# A helical minibinder against an archaeal PIN domain protein

The starting design was a 70-residue helical minibinder whose first two helices lay against a helix and nearby loops of its target, an archaeal ribonuclease PIN domain-containing protein. Every structure and every verdict on binding here came from prediction, and none was measured.

Target sequence: MTVLVLDTSAFIMGFNPSKSGEAYSVRAVEEELSAGTMPQLRFRMFSEKGELKVQAPSLRAEGMVEEASRKAGESGYLSKADREVLALALDLKLDGHEPVIVSDDYAIQNLAEHLQIGHSSLANFGIVHRFDWIMYCPACYRRYRPPEKKCRVCGTDLRRKVLSKKKATRS

Starting binder sequence: NRVYTKEERIRLLLRILMRMVEIAREAGFSIEQAEVIFERLANENPGDPDRLRRVVESITEEEMRERLAQ

On the binder's first helix, Leu13, Leu14, Leu17, Met18 and Val21 together covered a nonpolar patch formed by the target's Met38, Leu41 and Met45, while Ile10 rested on target Ala35. From the second helix, Phe38 met target Met38 and Leu41, Glu39 also leaned on Met38, and Ile31 reached target Phe46. Polar links completed the interface: binder Glu7 and Glu35 formed salt bridges with target Arg44 and Arg42, respectively, and binder Glu32 hydrogen-bonded to target Asn16.

## 1. L14F and L17E

Together, L14F and L17E were expected to hurt binding severely. Binder Leu14 had lain against target Arg44 and Met45, and Leu17 against Met38, Leu41 and Met45, but the new design could not be placed reliably. Burying a carboxylate among those nonpolar side chains was a likely cost, although the bulkier phenylalanine may have contributed.

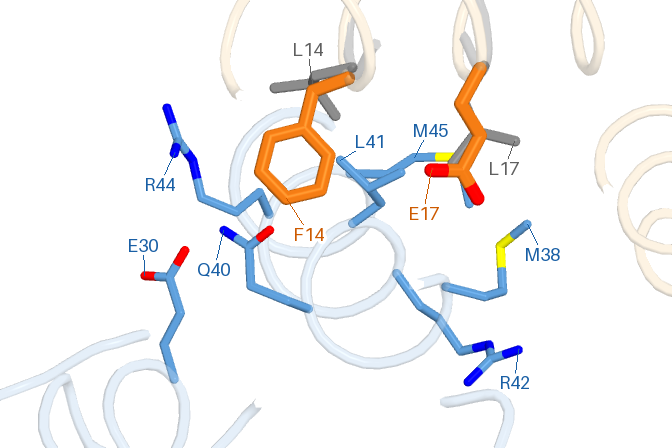
L14F and L17E laid onto the earlier pose near target Met38, Leu41, Arg44 and Met45, with old side chains gray, new ones orange and target residues blue. These views use one predicted model apiece and draw its polar contacts as dashes; the text counts only contacts that most of the models share.

## 2. F38N

The single swap F38N was also expected to hurt badly. The binder's phenylalanine had spanned target Met38 and Leu41, whereas asparagine reached only Met38. The binder shifted, bringing its Leu14 against Leu41. A small polar amide was probably a poor substitute for a broad ring over this greasy surface.

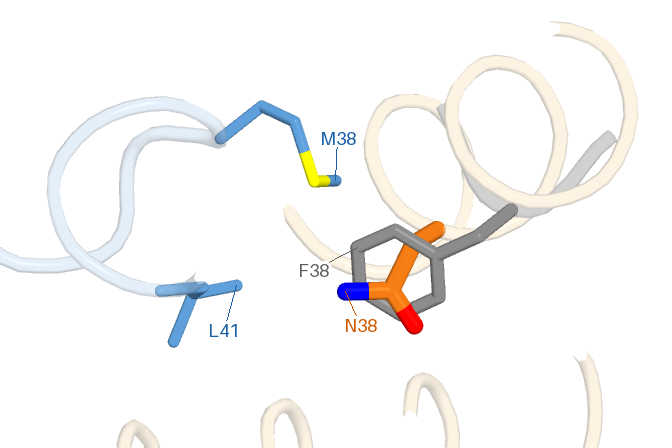
F38N beside target Met38 and Leu41.

## 3. K6Q and R67Y

The pairing of K6Q with R67Y was expected to help, and this design became the running best. Binder Lys6 had only grazed target Ala35, while glutamine settled against it. Position 67, on the fourth helix, had no lasting contact before or after. Elsewhere, binder Ile31 gained target Met45 as Val21 lost it, and binder Glu39 formed a salt bridge with target Arg145. A closer fit at the Ala35 loop may have mattered, but neither swap was tested alone.

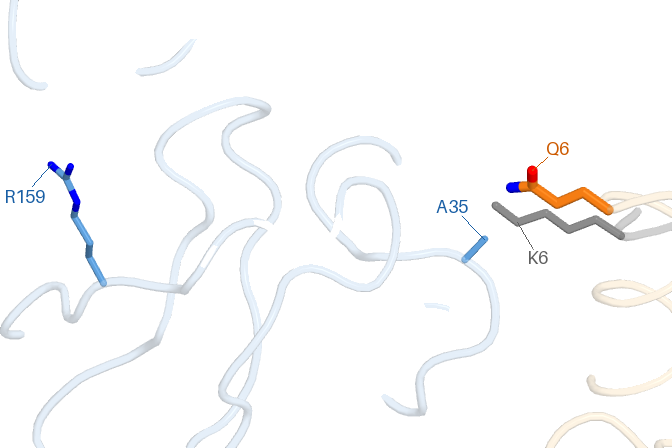
K6Q with target Ala35 and Arg159.

## 4. I10Y

I10Y was expected to hurt considerably. Binder Ile10 had sat against target Ala35 and Arg44. Tyrosine left Ala35, lay along Gln40, Leu41 and Arg44, and hydrogen-bonded to Glu30 and the backbone of Gln40. These added contacts did not explain the result, though the large ring may have fitted poorly beside the loop.

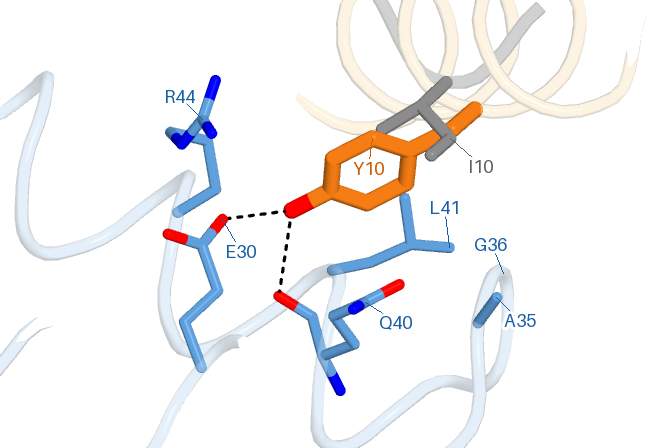
I10Y among target Glu30, Ala35, Gln40, Leu41 and Arg44.

## 5. I10E and R25Q

With I10E and R25Q, predicted binding was about unchanged, and neither swap was kept. Like isoleucine, binder Glu10 touched target Ala35, and it formed a salt bridge with Arg44 while binder Glu7 lost its own. Position 25 made no steady contact either way. Binder Met18 gained target Glu48, Val21 replaced Ile31 on target Met45, and Glu39 lost its bridge to target Arg145. The design seemed to trade interactions for others of similar worth.

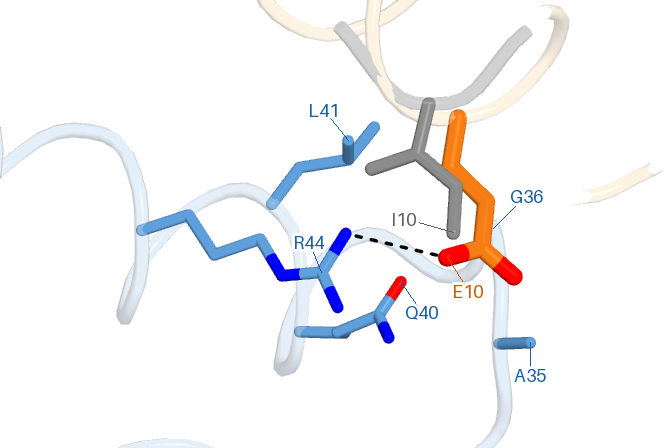
I10E near target Ala35, Leu41 and Arg44.

## 6. L13K and L17K

Introducing L13K and L17K was expected to hurt greatly. Both binder leucines had touched target Leu41, with Leu17 also reaching Met38 and Met45, and no dependable binding arrangement emerged without them. Lysine has a long hydrocarbon stem, but its charged tip needs water or a partner. Designs with either charge at position 17 had now fared badly, suggesting a need for a nonpolar residue, although each carried a second swap.

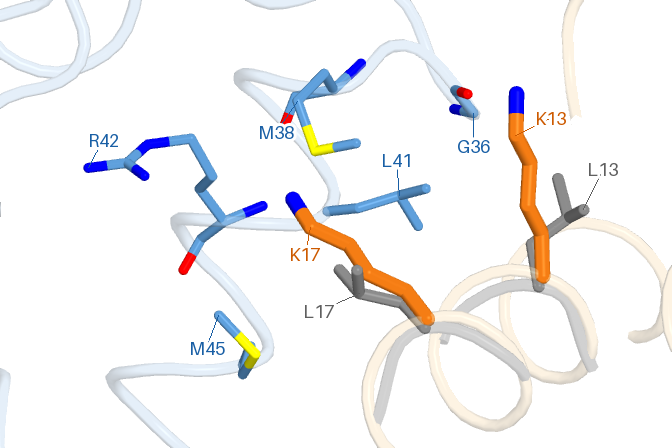
L13K and L17K laid onto the earlier pose, facing target Met38, Leu41 and Met45.

## 7. E35W and F38D

E35W combined with F38D was expected to do serious harm to binding. Binder Glu35 had rested on target Met38 and paired with Arg42, and binder Phe38 had covered Met38 and Leu41. The new design's position on the target was uncertain. Tryptophan cannot supply the salt bridge, and aspartate would bring charge to the nonpolar patch, so either could have been responsible.

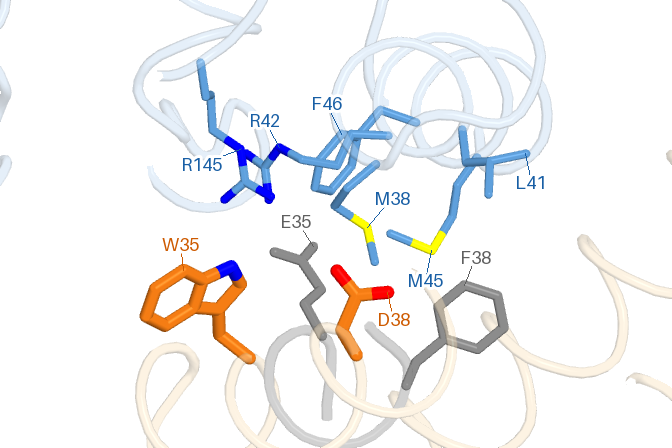
E35W and F38D superimposed on the earlier pose, with target Met38, Leu41 and Arg42.

## 8. E32P and E39F

The swaps E32P and E39F were expected to hurt sharply. Binder Glu32 had hydrogen-bonded to target Asn16 and paired with Lys19, while Glu39 had touched target Met38 and paired with Arg145. Neither replacement held a steady contact, and binder Ile31 lost target Met45. Beyond the loss of these polar links, proline may have disturbed the second helix.

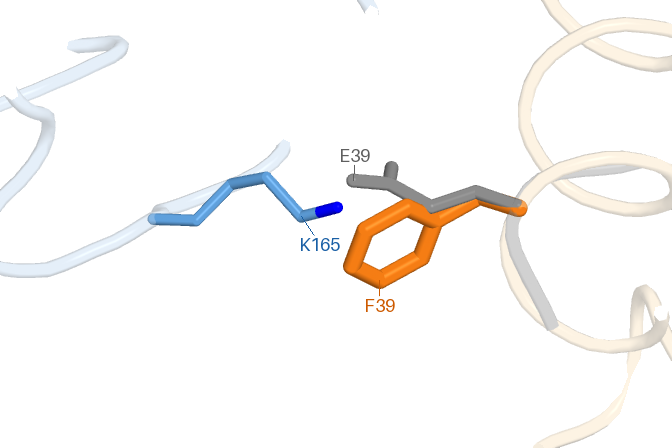
E39F with target Lys165, the old binder laid onto the new pose.

## 9. I10V

Trimming the binder's isoleucine through I10V was expected to help, and the swap joined K6Q and R67Y in the running best. Valine touched target Ala35 and Arg44 just as isoleucine had, so the contacts offered no clear explanation. Being one carbon smaller but still branched and nonpolar, it may have sat more comfortably between loop and helix.

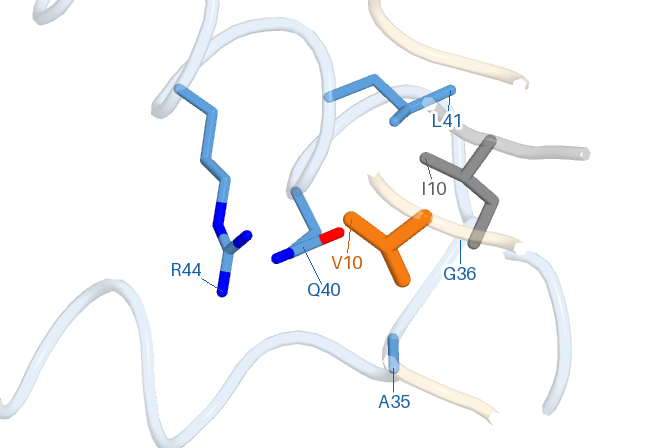
I10V beside target Ala35, Gly36 and Arg44.

## 10. I31L

I31L was expected to make little difference, so isoleucine stayed. Binder Ile31 had touched target Met45 and Phe46, and leucine retained only Phe46. Nonpolar cover of that ring was apparently enough, perhaps because the binder's first helix already covered Met45.

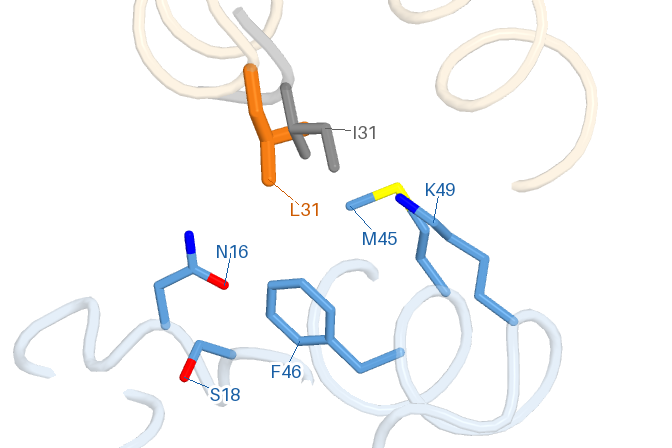
I31L near target Met45, Phe46 and Lys49.

## 11. Q6F and N43D

Making Q6F and N43D together was expected to hurt a great deal. Binder Phe6 rested on target Ala35 as glutamine had, and position 43 had no persistent contact in either form. The contacts left this large drop unexplained, and it could not be assigned to either swap.

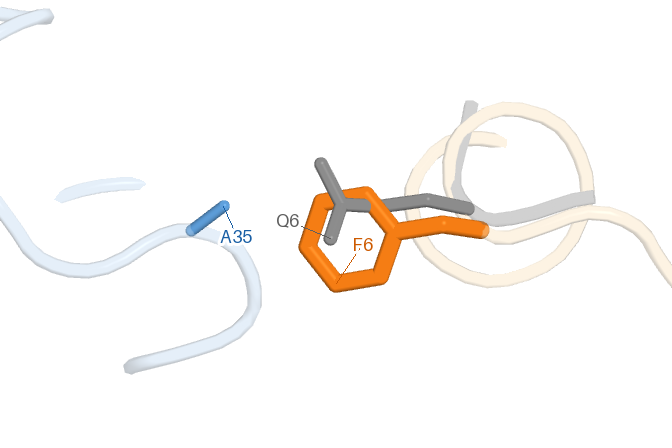
Q6F at target Ala35, the old binder laid onto the new pose.

## 12. V10D

On its own, V10D was expected to hurt. Where binder Val10 had nestled against target Ala35 and Arg44, aspartate merely brushed those residues, Gly36 and Leu41. Binder Glu7 also lost its salt bridge to Arg44. Glutamate at position 10 had earlier replaced that bridge with its own, which the shorter aspartate seemingly could not do.

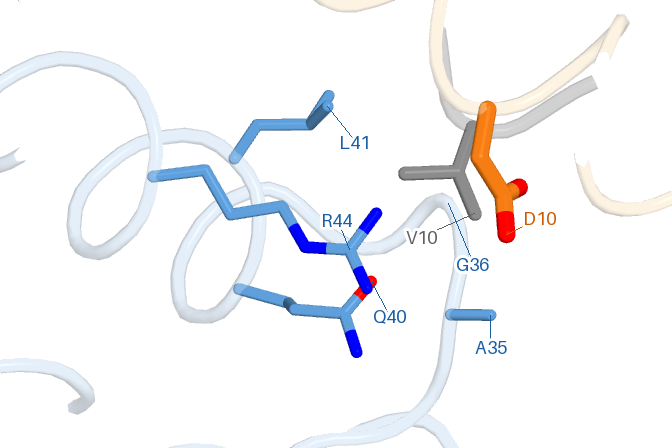
V10D among target Ala35, Gly36, Leu41 and Arg44.

## 13. E7K and A42V

Binding was expected to suffer from E7K with A42V. Binder Glu7's salt bridge to target Arg44 disappeared, and lysine found no stable partner. Binder Val42 skimmed target Arg142, where alanine had made no steady contact, and binder Arg40 came close to target Arg145. The lost attraction and added repulsion plausibly explained the decline, though the two swaps were not separated.

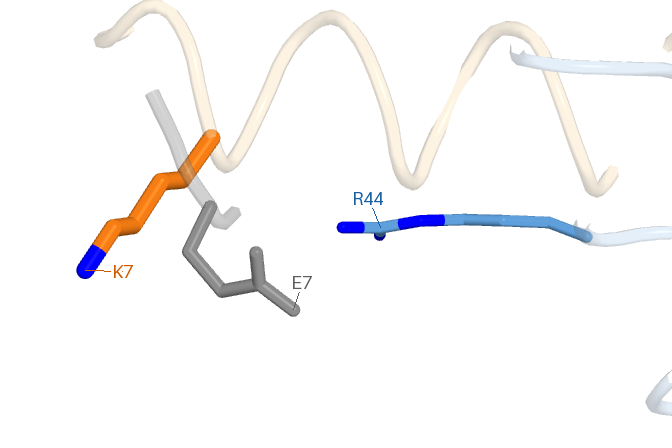
E7K with target Arg44.

## 14. L14V

L14V was expected neither to help nor to hurt appreciably, and it was not carried forward. Binder Leu14 had touched target Arg44 and Met45, while valine touched Leu41 and Arg44. Binder Val10 also gained target Gln40, and Met18 gained target Glu48. These adjustments may have compensated for the smaller side chain.

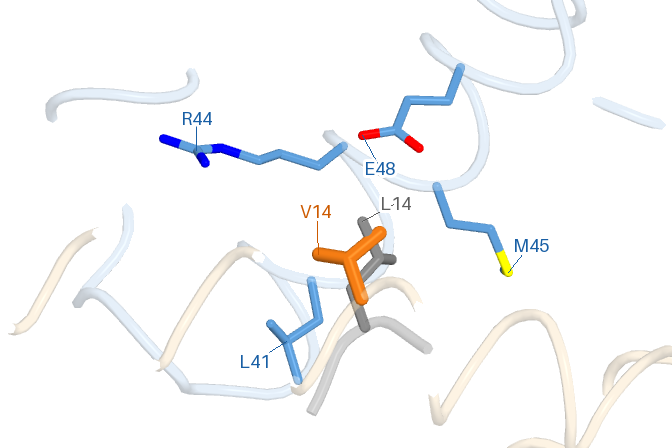
L14V near target Leu41, Arg44, Met45 and Glu48.

## 15. E39K

The charge reversal E39K was expected to hurt. In the running best, binder Glu39 leaned on target Met38, whereas lysine held no regular contact. Since Glu39 had paired with target Arg145 in an earlier design, a positive charge may also have been unwelcome in this neighborhood.

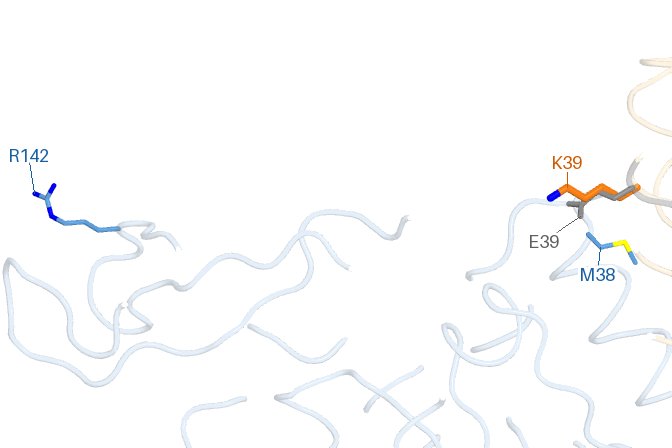
E39K with target Met38 and Arg142.

## 16. L14M and E35H

L14M alongside E35H was expected to hurt heavily. Binder Leu14 had covered target Arg44 and Met45, and Glu35 had touched target Met38 and paired with Arg42. After the swaps, no trustworthy placement was found. Because position 14 had tolerated valine, the lost salt bridge was the likelier cause, but Glu35 was never changed alone.

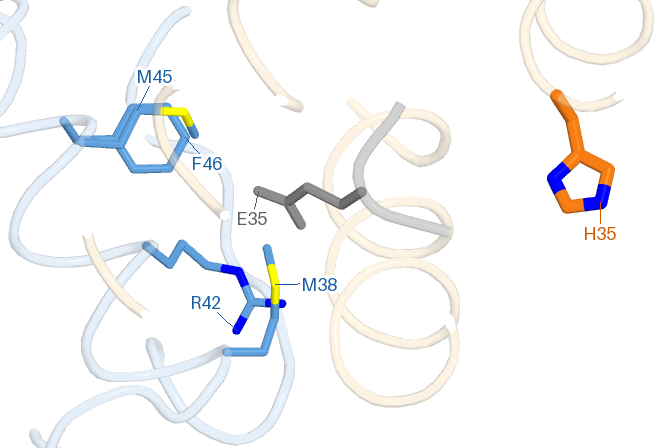
E35H laid onto the earlier pose near target Met38, Arg42, Met45 and Phe46.

## What this target wants from a binder

The best design overall was design 9, carrying K6Q, I10V and R67Y. Its interface was modelled with confidence, and it was predicted to bind far better than the start.

Final binder sequence: NRVYTQEERVRLLLRILMRMVEIAREAGFSIEQAEVIFERLANENPGDPDRLRRVVESITEEEMREYLAQ

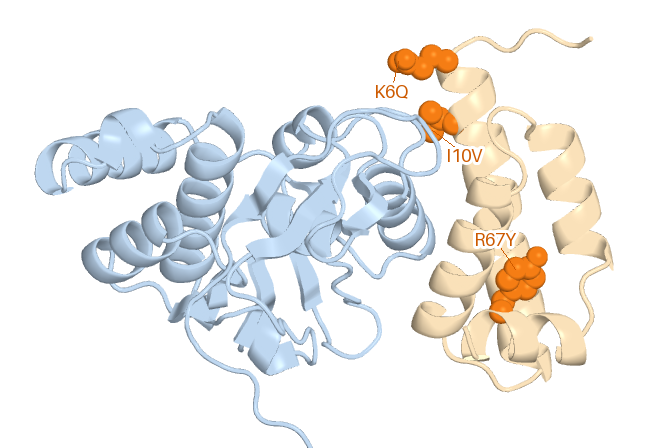
The whole final complex, with the target pale blue, the binder pale orange and side chains that differ from the start as orange spheres.

The predictions favored a nonpolar center over target Met38, Leu41 and Met45, supplied by binder Leu13, Leu14, Leu17, Met18 and Phe38. The evidence was most direct for Phe38, since Leu13 and Leu17 were changed only in paired swaps. Binder positions 14 and 31 each accepted another aliphatic residue. Beside target Ala35, compact valine did best at binder position 10, and glutamine at position 6 was favored only as part of a pair with Tyr67.

Around that center, the predictions favored acidic binder residues: Glu7 facing target Arg44, Glu35 facing Arg42, Glu32 by Asn16 and Glu39 by Met38. Of these, only Glu39 was tested alone. They weighed against polar or charged side chains in the center, tyrosine or aspartate at position 10, and designs that removed or reversed the negative charges along the rim.